Substitutions in a nanobody against a helix-turn-helix regulator

The target is a helix-turn-helix transcriptional regulator from Rhizobiaceae, possibly a single domain of the full protein. The binding site is mostly helical, with a few loop residues, and the binder is a 121-residue nanobody (VHH). The structures and binding changes described here are a computational model's predictions, not experimental observations.

Target sequence: MVAATLSADNDNLPDRLLKLRDVRCMTSLGTSTIYRKMKDGSFPRPRQLSEACVRWRESEIMDWIRALPAAA

Starting nanobody: QWQLVESGGGLVQAGGSLRLSCTASGFTFSEIIMGWYRQTAGNEREWVALILPAGYTLYADSVKGRFTISRDNAKNTVYLQMNSLKPEDTAVYYCTALRILETGPKVDLYWGQGTPVTVSS

Predicted complex (target, then binder):
Amino acid sequence: MVAATLSADNDNLPDRLLKLRDVRCMTSLGTSTIYRKMKDGSFPRPRQLSEACVRWRESEIMDWIRALPAAA
Amino acid sequence: QWQLVESGGGLVQAGGSLRLSCTASGFTFSEIIMGWYRQTAGNEREWVALILPAGYTLYADSVKGRFTISRDNAKNTVYLQMNSLKPEDTAVYYCTALRILETGPKVDLYWGQGTPVTVSS
């Protein structure tokens, strides 16, 4: 789990690649919700590193979180 | 039925501090995003701060470095510590709960009744 303030304030930091578990922890979304939102274009899609390995860029997840107030 | 009850508002001089509290009931608090909005006279409500269940925080640019949002899941309570207050922070502050919908980009936003804050020069 990343520190709450680190990723919100500085886009010059190294961009971590997150596993699904990390994304679920950061967003408090369940797996089914994440995949439905990916399908309808309302959540970032992961990068595929290999056939069995997908990762989300932390910066893209933080951008999605920053957009939550406007989605209200 | 859910409730959001704010407290801690009042009158303070510029440069001063206040701590707002909001107790939530009728939600699964550990799974809900909490936050604060404010409304200045004659304007629409604007976002101030959010805190996700895992503790991630977001702030409007106008309050970064001065305001701190925190949550106590054992007490079903969210706090807004407001430091270095300015007259432009004068507003009615609303506690909010935010529920992310299962599909699409929209969210549901639930509002408290508001607690007035006045910052005098």

Numbering runs sequentially along each chain and follows no antibody scheme. Each design modifies the running best, initially the starting nanobody, and is compared with it.

What does V107W, in CDR3, do to the starting nanobody? It is predicted to diminish binding. Val107 lies against target Ala71 and Ala72 and shares a backbone-to-backbone hydrogen bond with Ala71. The tryptophan variant cannot be placed reliably on the target, perhaps because its large ring disturbs that close pairing.

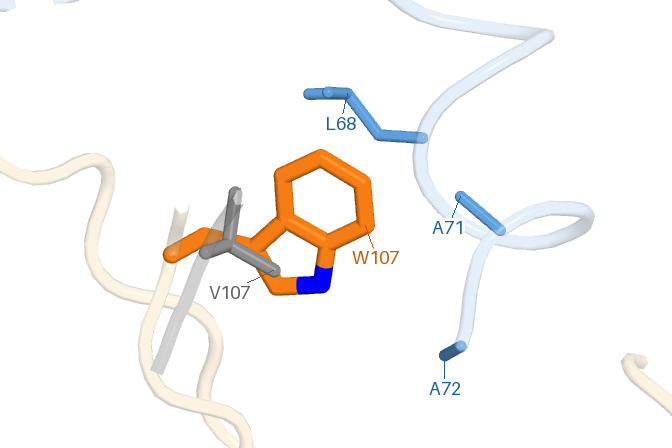
V107W near target Leu68, Ala71 and Ala72, with the old side chain gray, the new one orange and target residues blue. In every panel, a dashed line is a polar contact in that particular model; some don't hold up in repeat predictions, and the text doesn't count them.

How does the CDR3 pair I100L/G104E fare? It ranks far worse. Ile100 nestles against target Leu29, Trp64 and Leu68, while the Gly104 backbone hydrogen-bonds to target Lys37, Asp40 and Ser42. The variant has no dependable modelled complex. Glycine may allow a backbone shape that glutamate resists, but the two effects cannot be separated.

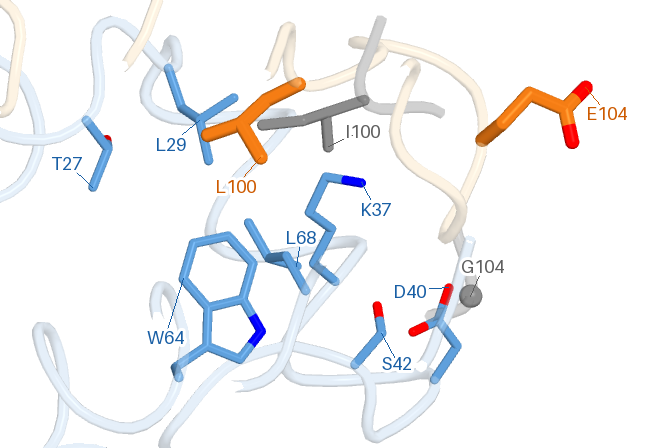
I100L/G104E with target Leu29, Lys37, Asp40, Ser42, Trp64 and Leu68.

What about P53T/I100L, spanning CDR2 and CDR3? Predicted affinity decreases. Pro53 originally touches target Ser28, and the variant's contacts are uncertain. Losing proline's rigidity could loosen CDR2, or leucine's different branching could fit the hydrophobic patch around target Trp64 less well.

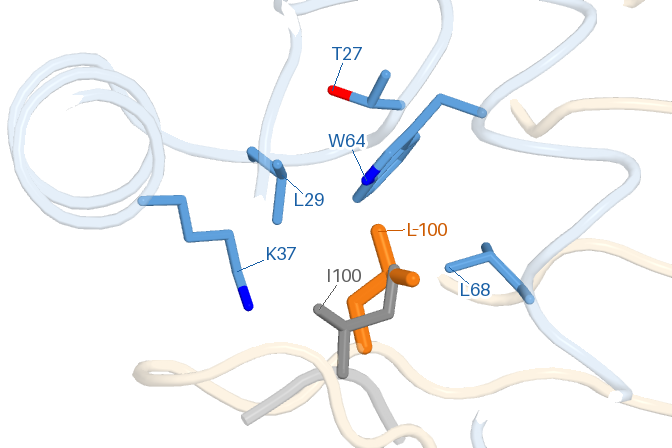
I100L with target Leu29, Trp64 and Leu68.

What follows from V107F in CDR3? The design is inferior by the score. As with tryptophan, valine's fit against target Ala71 and Ala72 gives way to an uncertain placement, suggesting that this position suits aromatic bulk poorly.

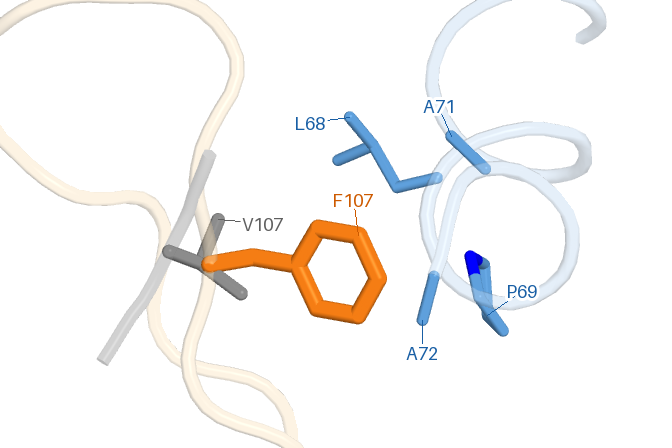
V107F beside target Pro69, Ala71 and Ala72.

How does Y56I/I100Y, in CDR2 and CDR3, compare? It ranks far better and becomes the running best. Where Tyr56 touches only target Met26, Ile56 also reaches Met62 and Ile65, a nonpolar surface suited to an aliphatic side chain. Tyr100 keeps target Leu29 and Trp64, gives up Leu68, and rests against Thr27, hydrogen-bonding to its backbone. Tyrosine thus offers both a packing surface and a polar group that isoleucine lacks. Either substitution, or both, may account for the gain.

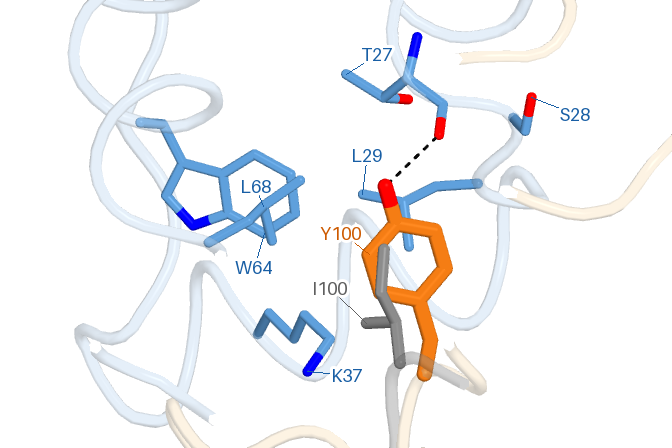
I100Y among target Thr27, Leu29, Trp64 and Leu68.

What happens when P105Y is added in CDR3? Predicted affinity decreases sharply. Tyr105 preserves proline's contact with target Ser42 and adds a hydrogen bond to the backbone of target Gly41, so the contacts do not explain the loss. Proline's ring may help hold the loop in shape.

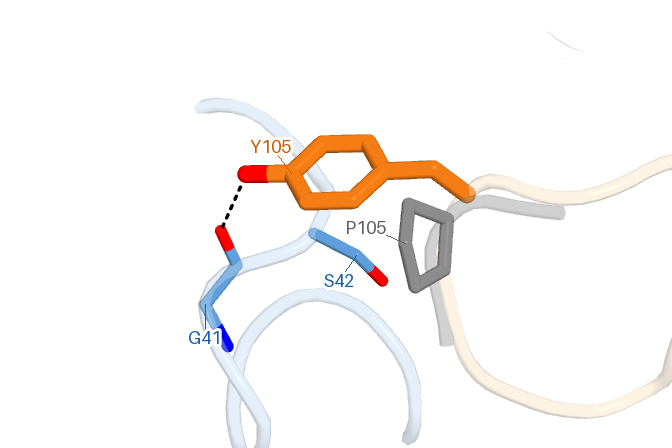
P105Y beside target Gly41 and Ser42.

Where does Y100L/T103R, in CDR3, rank? It ranks worse. Leu100 regains target Leu68 but loses the contact and hydrogen bond with Thr27. Arg103 touches target Arg36, as threonine does, but brings two positive charges together. The missing bond and the repulsion are both plausible costs.

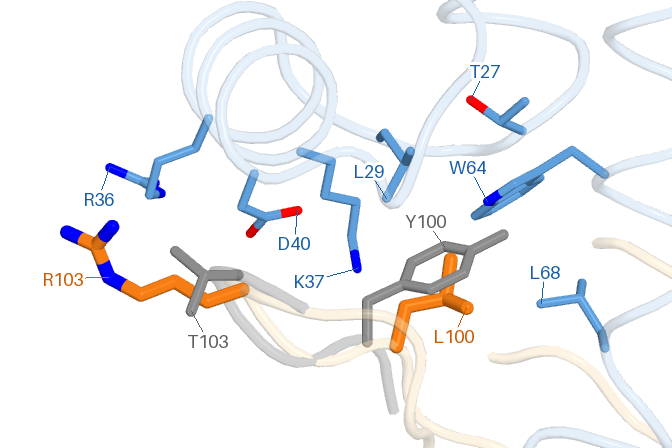
Y100L/T103R with target Thr27, Leu29, Arg36, Trp64 and Leu68.

What is the effect of Y100G/V107L, also in CDR3? It is predicted to impair binding severely, and no reliable complex emerges. Glycine removes the side chain that meets target Thr27, Leu29 and Trp64, a likely penalty, although the longer leucine beside target Ala71 may contribute too.

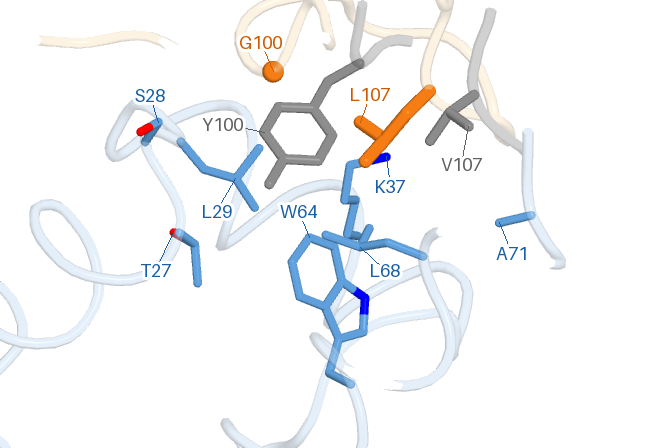
Y100G/V107L with target Thr27, Leu29, Trp64 and Ala71.

How does I56L in CDR2 fare? It is inferior by the score. Leu56 retains target Met62 and Ile65 but loses Met26, and binder Ala54 also parts from target Cys25. Since the two side chains are isomers, isoleucine's branch nearer the backbone appears to be the better shape here.

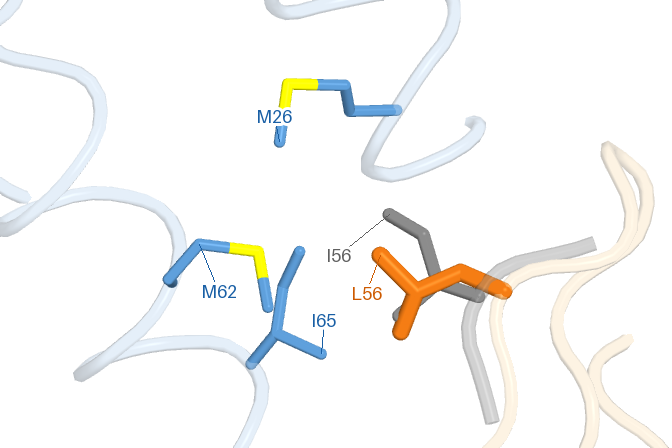
I56L against target Met26, Met62 and Ile65.

What does E102S do in CDR3? It is predicted to diminish binding greatly. In the running best, the Glu102 backbone hydrogen-bonds to target Arg36. Ser102 makes no lasting contact, the nanobody shifts, and its Ile56 loses target Ile65. Serine has the same backbone groups, so glutamate's charge or length may help position the loop.

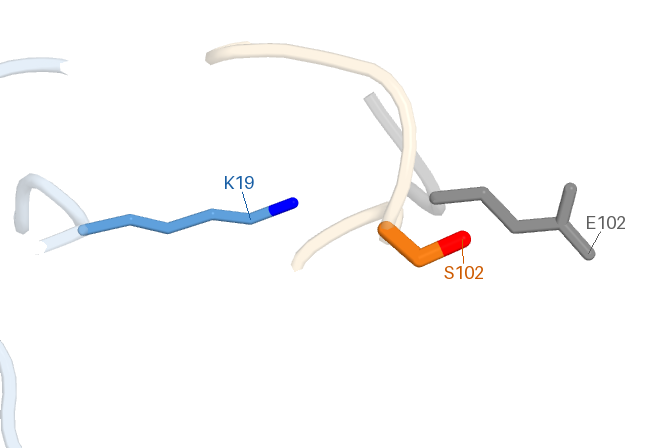
E102S, with the previous binder overlaid on the new pose and target Lys19 drawn.

And L50F, in CDR2? It is predicted to improve binding and joins Y56I/I100Y in the running best. Leu50 touches target Pro69, whereas Phe50 covers both Pro69 and Leu68. The broader ring probably buries more nonpolar surface, including the target leucine that position 100 no longer reaches.

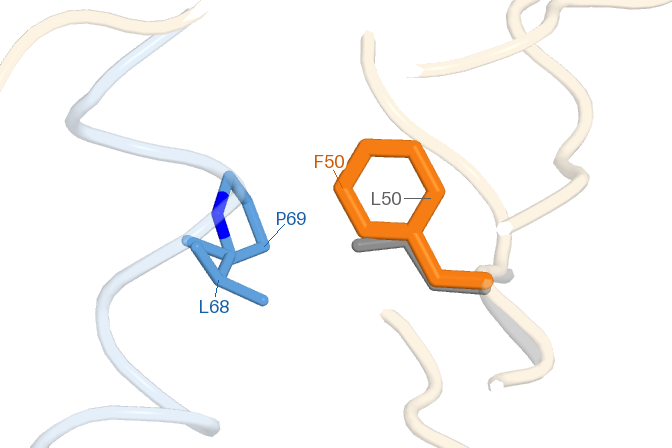
L50F against target Leu68 and Pro69.

What comes of E31Q in CDR1? Predicted affinity is essentially unchanged, and the substitution is not kept. Glutamate and glutamine both merely graze target Ser28, so charge seems to matter little at this peripheral position.

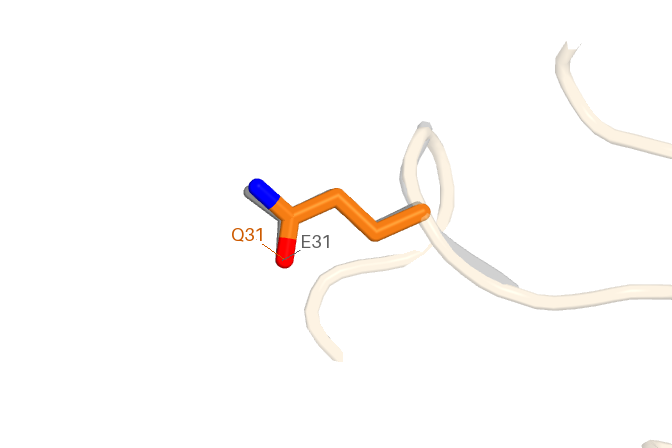
E31Q, with no target residue near enough to be drawn.

How does I56G/E102P, in CDR2 and CDR3, compare? It ranks far worse. In the current running best, Glu102 forms a salt bridge with target Arg36 and a hydrogen bond with target Thr33. Proline removes that carboxylate and constrains the backbone, while glycine strips away Ile56's hydrophobic side chain. Either could be responsible, and the variant's placement is unresolved.

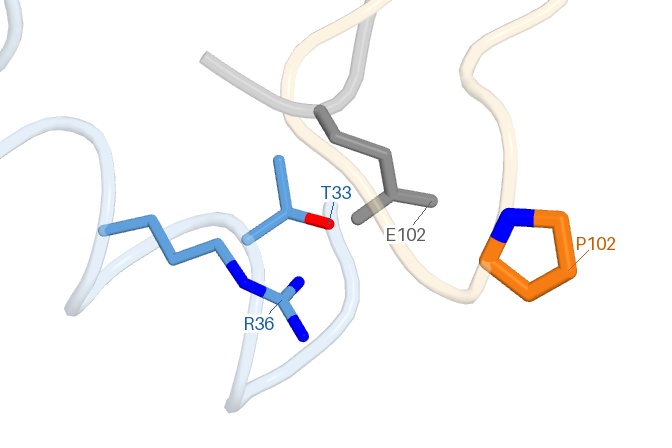
E102P overlaid on the earlier pose, with target Thr33 and Arg36.

What is the result of L58Y/G104F, in the same two loops? Predicted affinity decreases steeply. Leu58 normally rests on target Ile65 and Arg66, and the Gly104 backbone bonds to target Lys37, Asp40 and Ser42. An aromatic ring might crowd either spot, but the modelled complex is too uncertain to show which.

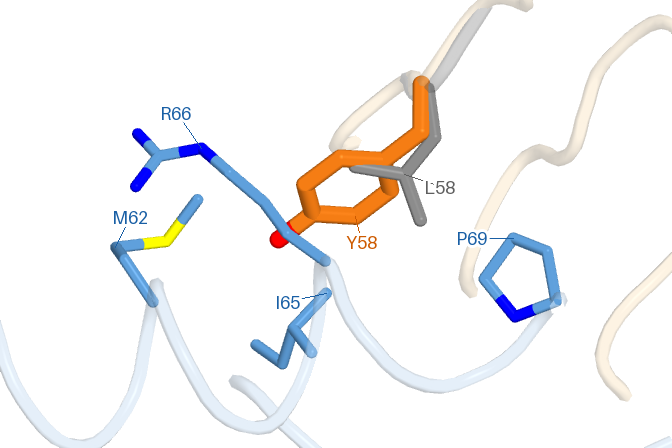
L58Y overlaid on the earlier pose, with target Met62, Ile65, Arg66 and Pro69.

How does E102S fare with binder Phe50 in place? It is again far inferior by the score, this time without a trustworthy placement. Short, neutral serine cannot reproduce the salt bridge to target Arg36 and may not reach Thr33, which supports a role for the acidic side chain.

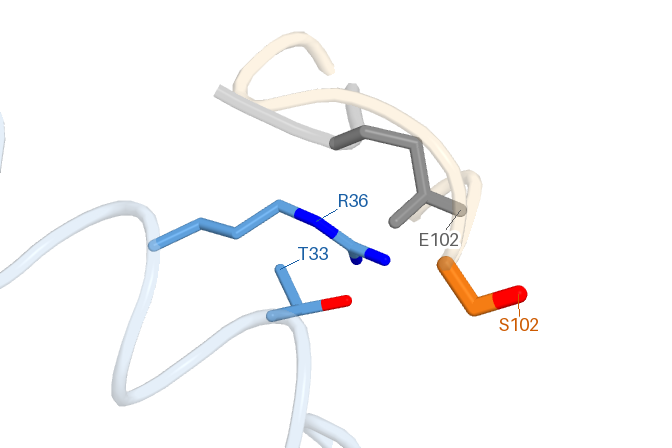
E102S overlaid on the earlier pose, with target Thr33 and Arg36.

What about L52E/V107A, in CDR2 and CDR3? It is predicted to impair binding greatly, and its contacts cannot be assigned. Leu52 lies on target Ile65, where burying a charge would probably be costly. Alanine also offers target Ala71 and Ala72 less surface than valine, so both substitutions may matter.

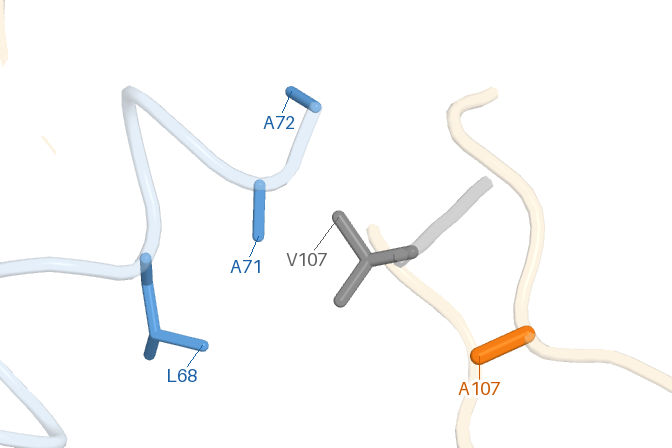
V107A overlaid on the earlier pose, with target Leu68, Ala71 and Ala72.

Where does P53K/G104T, in CDR2 and CDR3, rank? It ranks far worse, with no well-defined complex. A flexible, charged lysine replaces the proline against target Ser28, and branched threonine replaces the hydrogen-bonded glycine. Every design that replaces Gly104 ranks far worse, though each carries a second substitution.

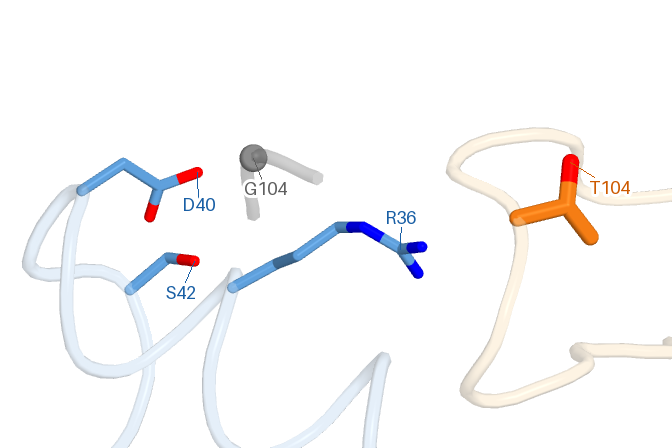
G104T overlaid on the earlier pose, with target Arg36, Asp40 and Ser42.

What does L52Q alone do in CDR2? Predicted affinity decreases greatly, and the nanobody's position becomes uncertain. Glutamine is polar but neutral, suggesting that losing leucine's hydrophobic fit on target Ile65 is costly even without an added charge.

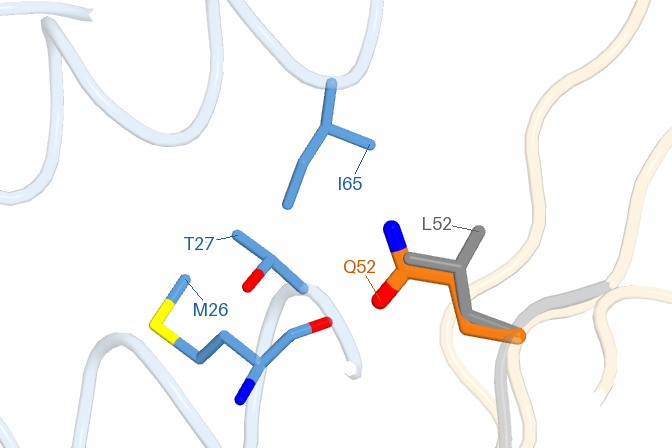
L52Q overlaid on the earlier pose, with target Met26, Thr27 and Ile65.

The best design overall is L50F/Y56I/I100Y, which ranks far better than the start and has a confidently predicted interface.

Final nanobody: QWQLVESGGGLVQAGGSLRLSCTASGFTFSEIIMGWYRQTAGNEREWVAFILPAGITLYADSVKGRFTISRDNAKNTVYLQMNSLKPEDTAVYYCTALRYLETGPKVDLYWGQGTPVTVSS

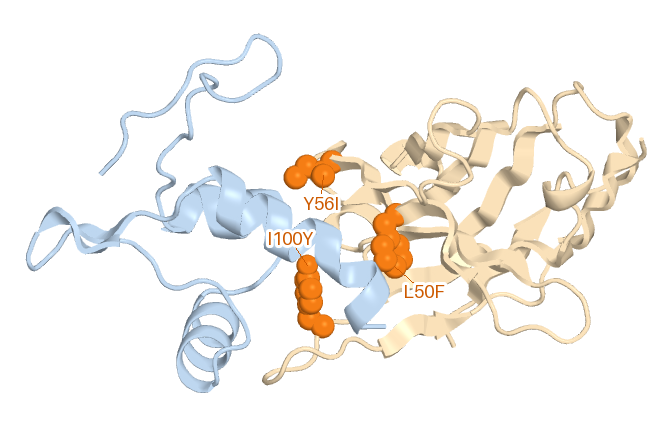
The final complex, with the target pale blue, the binder pale orange and side chains that differ from the start as orange spheres.

Against this target, the predictions favor an interface carried by CDR2 and CDR3. CDR2 does best with well-fitted hydrophobic side chains: aromatic Phe50 on target Leu68 and Pro69, Leu52 on target Ile65, and branched Ile56 across target Met26, Met62 and Ile65. In CDR3, the favored residues are Tyr100, which combines packing on target Leu29 and Trp64 with a hydrogen bond to Thr27, acidic Glu102 near target Arg36, and compact Val107 beside target Ala71 and Ala72. Binder Gly104 and Pro105 seem worth keeping for loop shape, although the evidence for positions 100 and 104 comes only from paired substitutions.

In the binder, the predictions disfavor polar residues at 52, leucine at 56, loss of the acid at 102, and aromatic bulk at 105 or 107. Less certainly, they also argue against a positive charge at 103, next to target Arg36.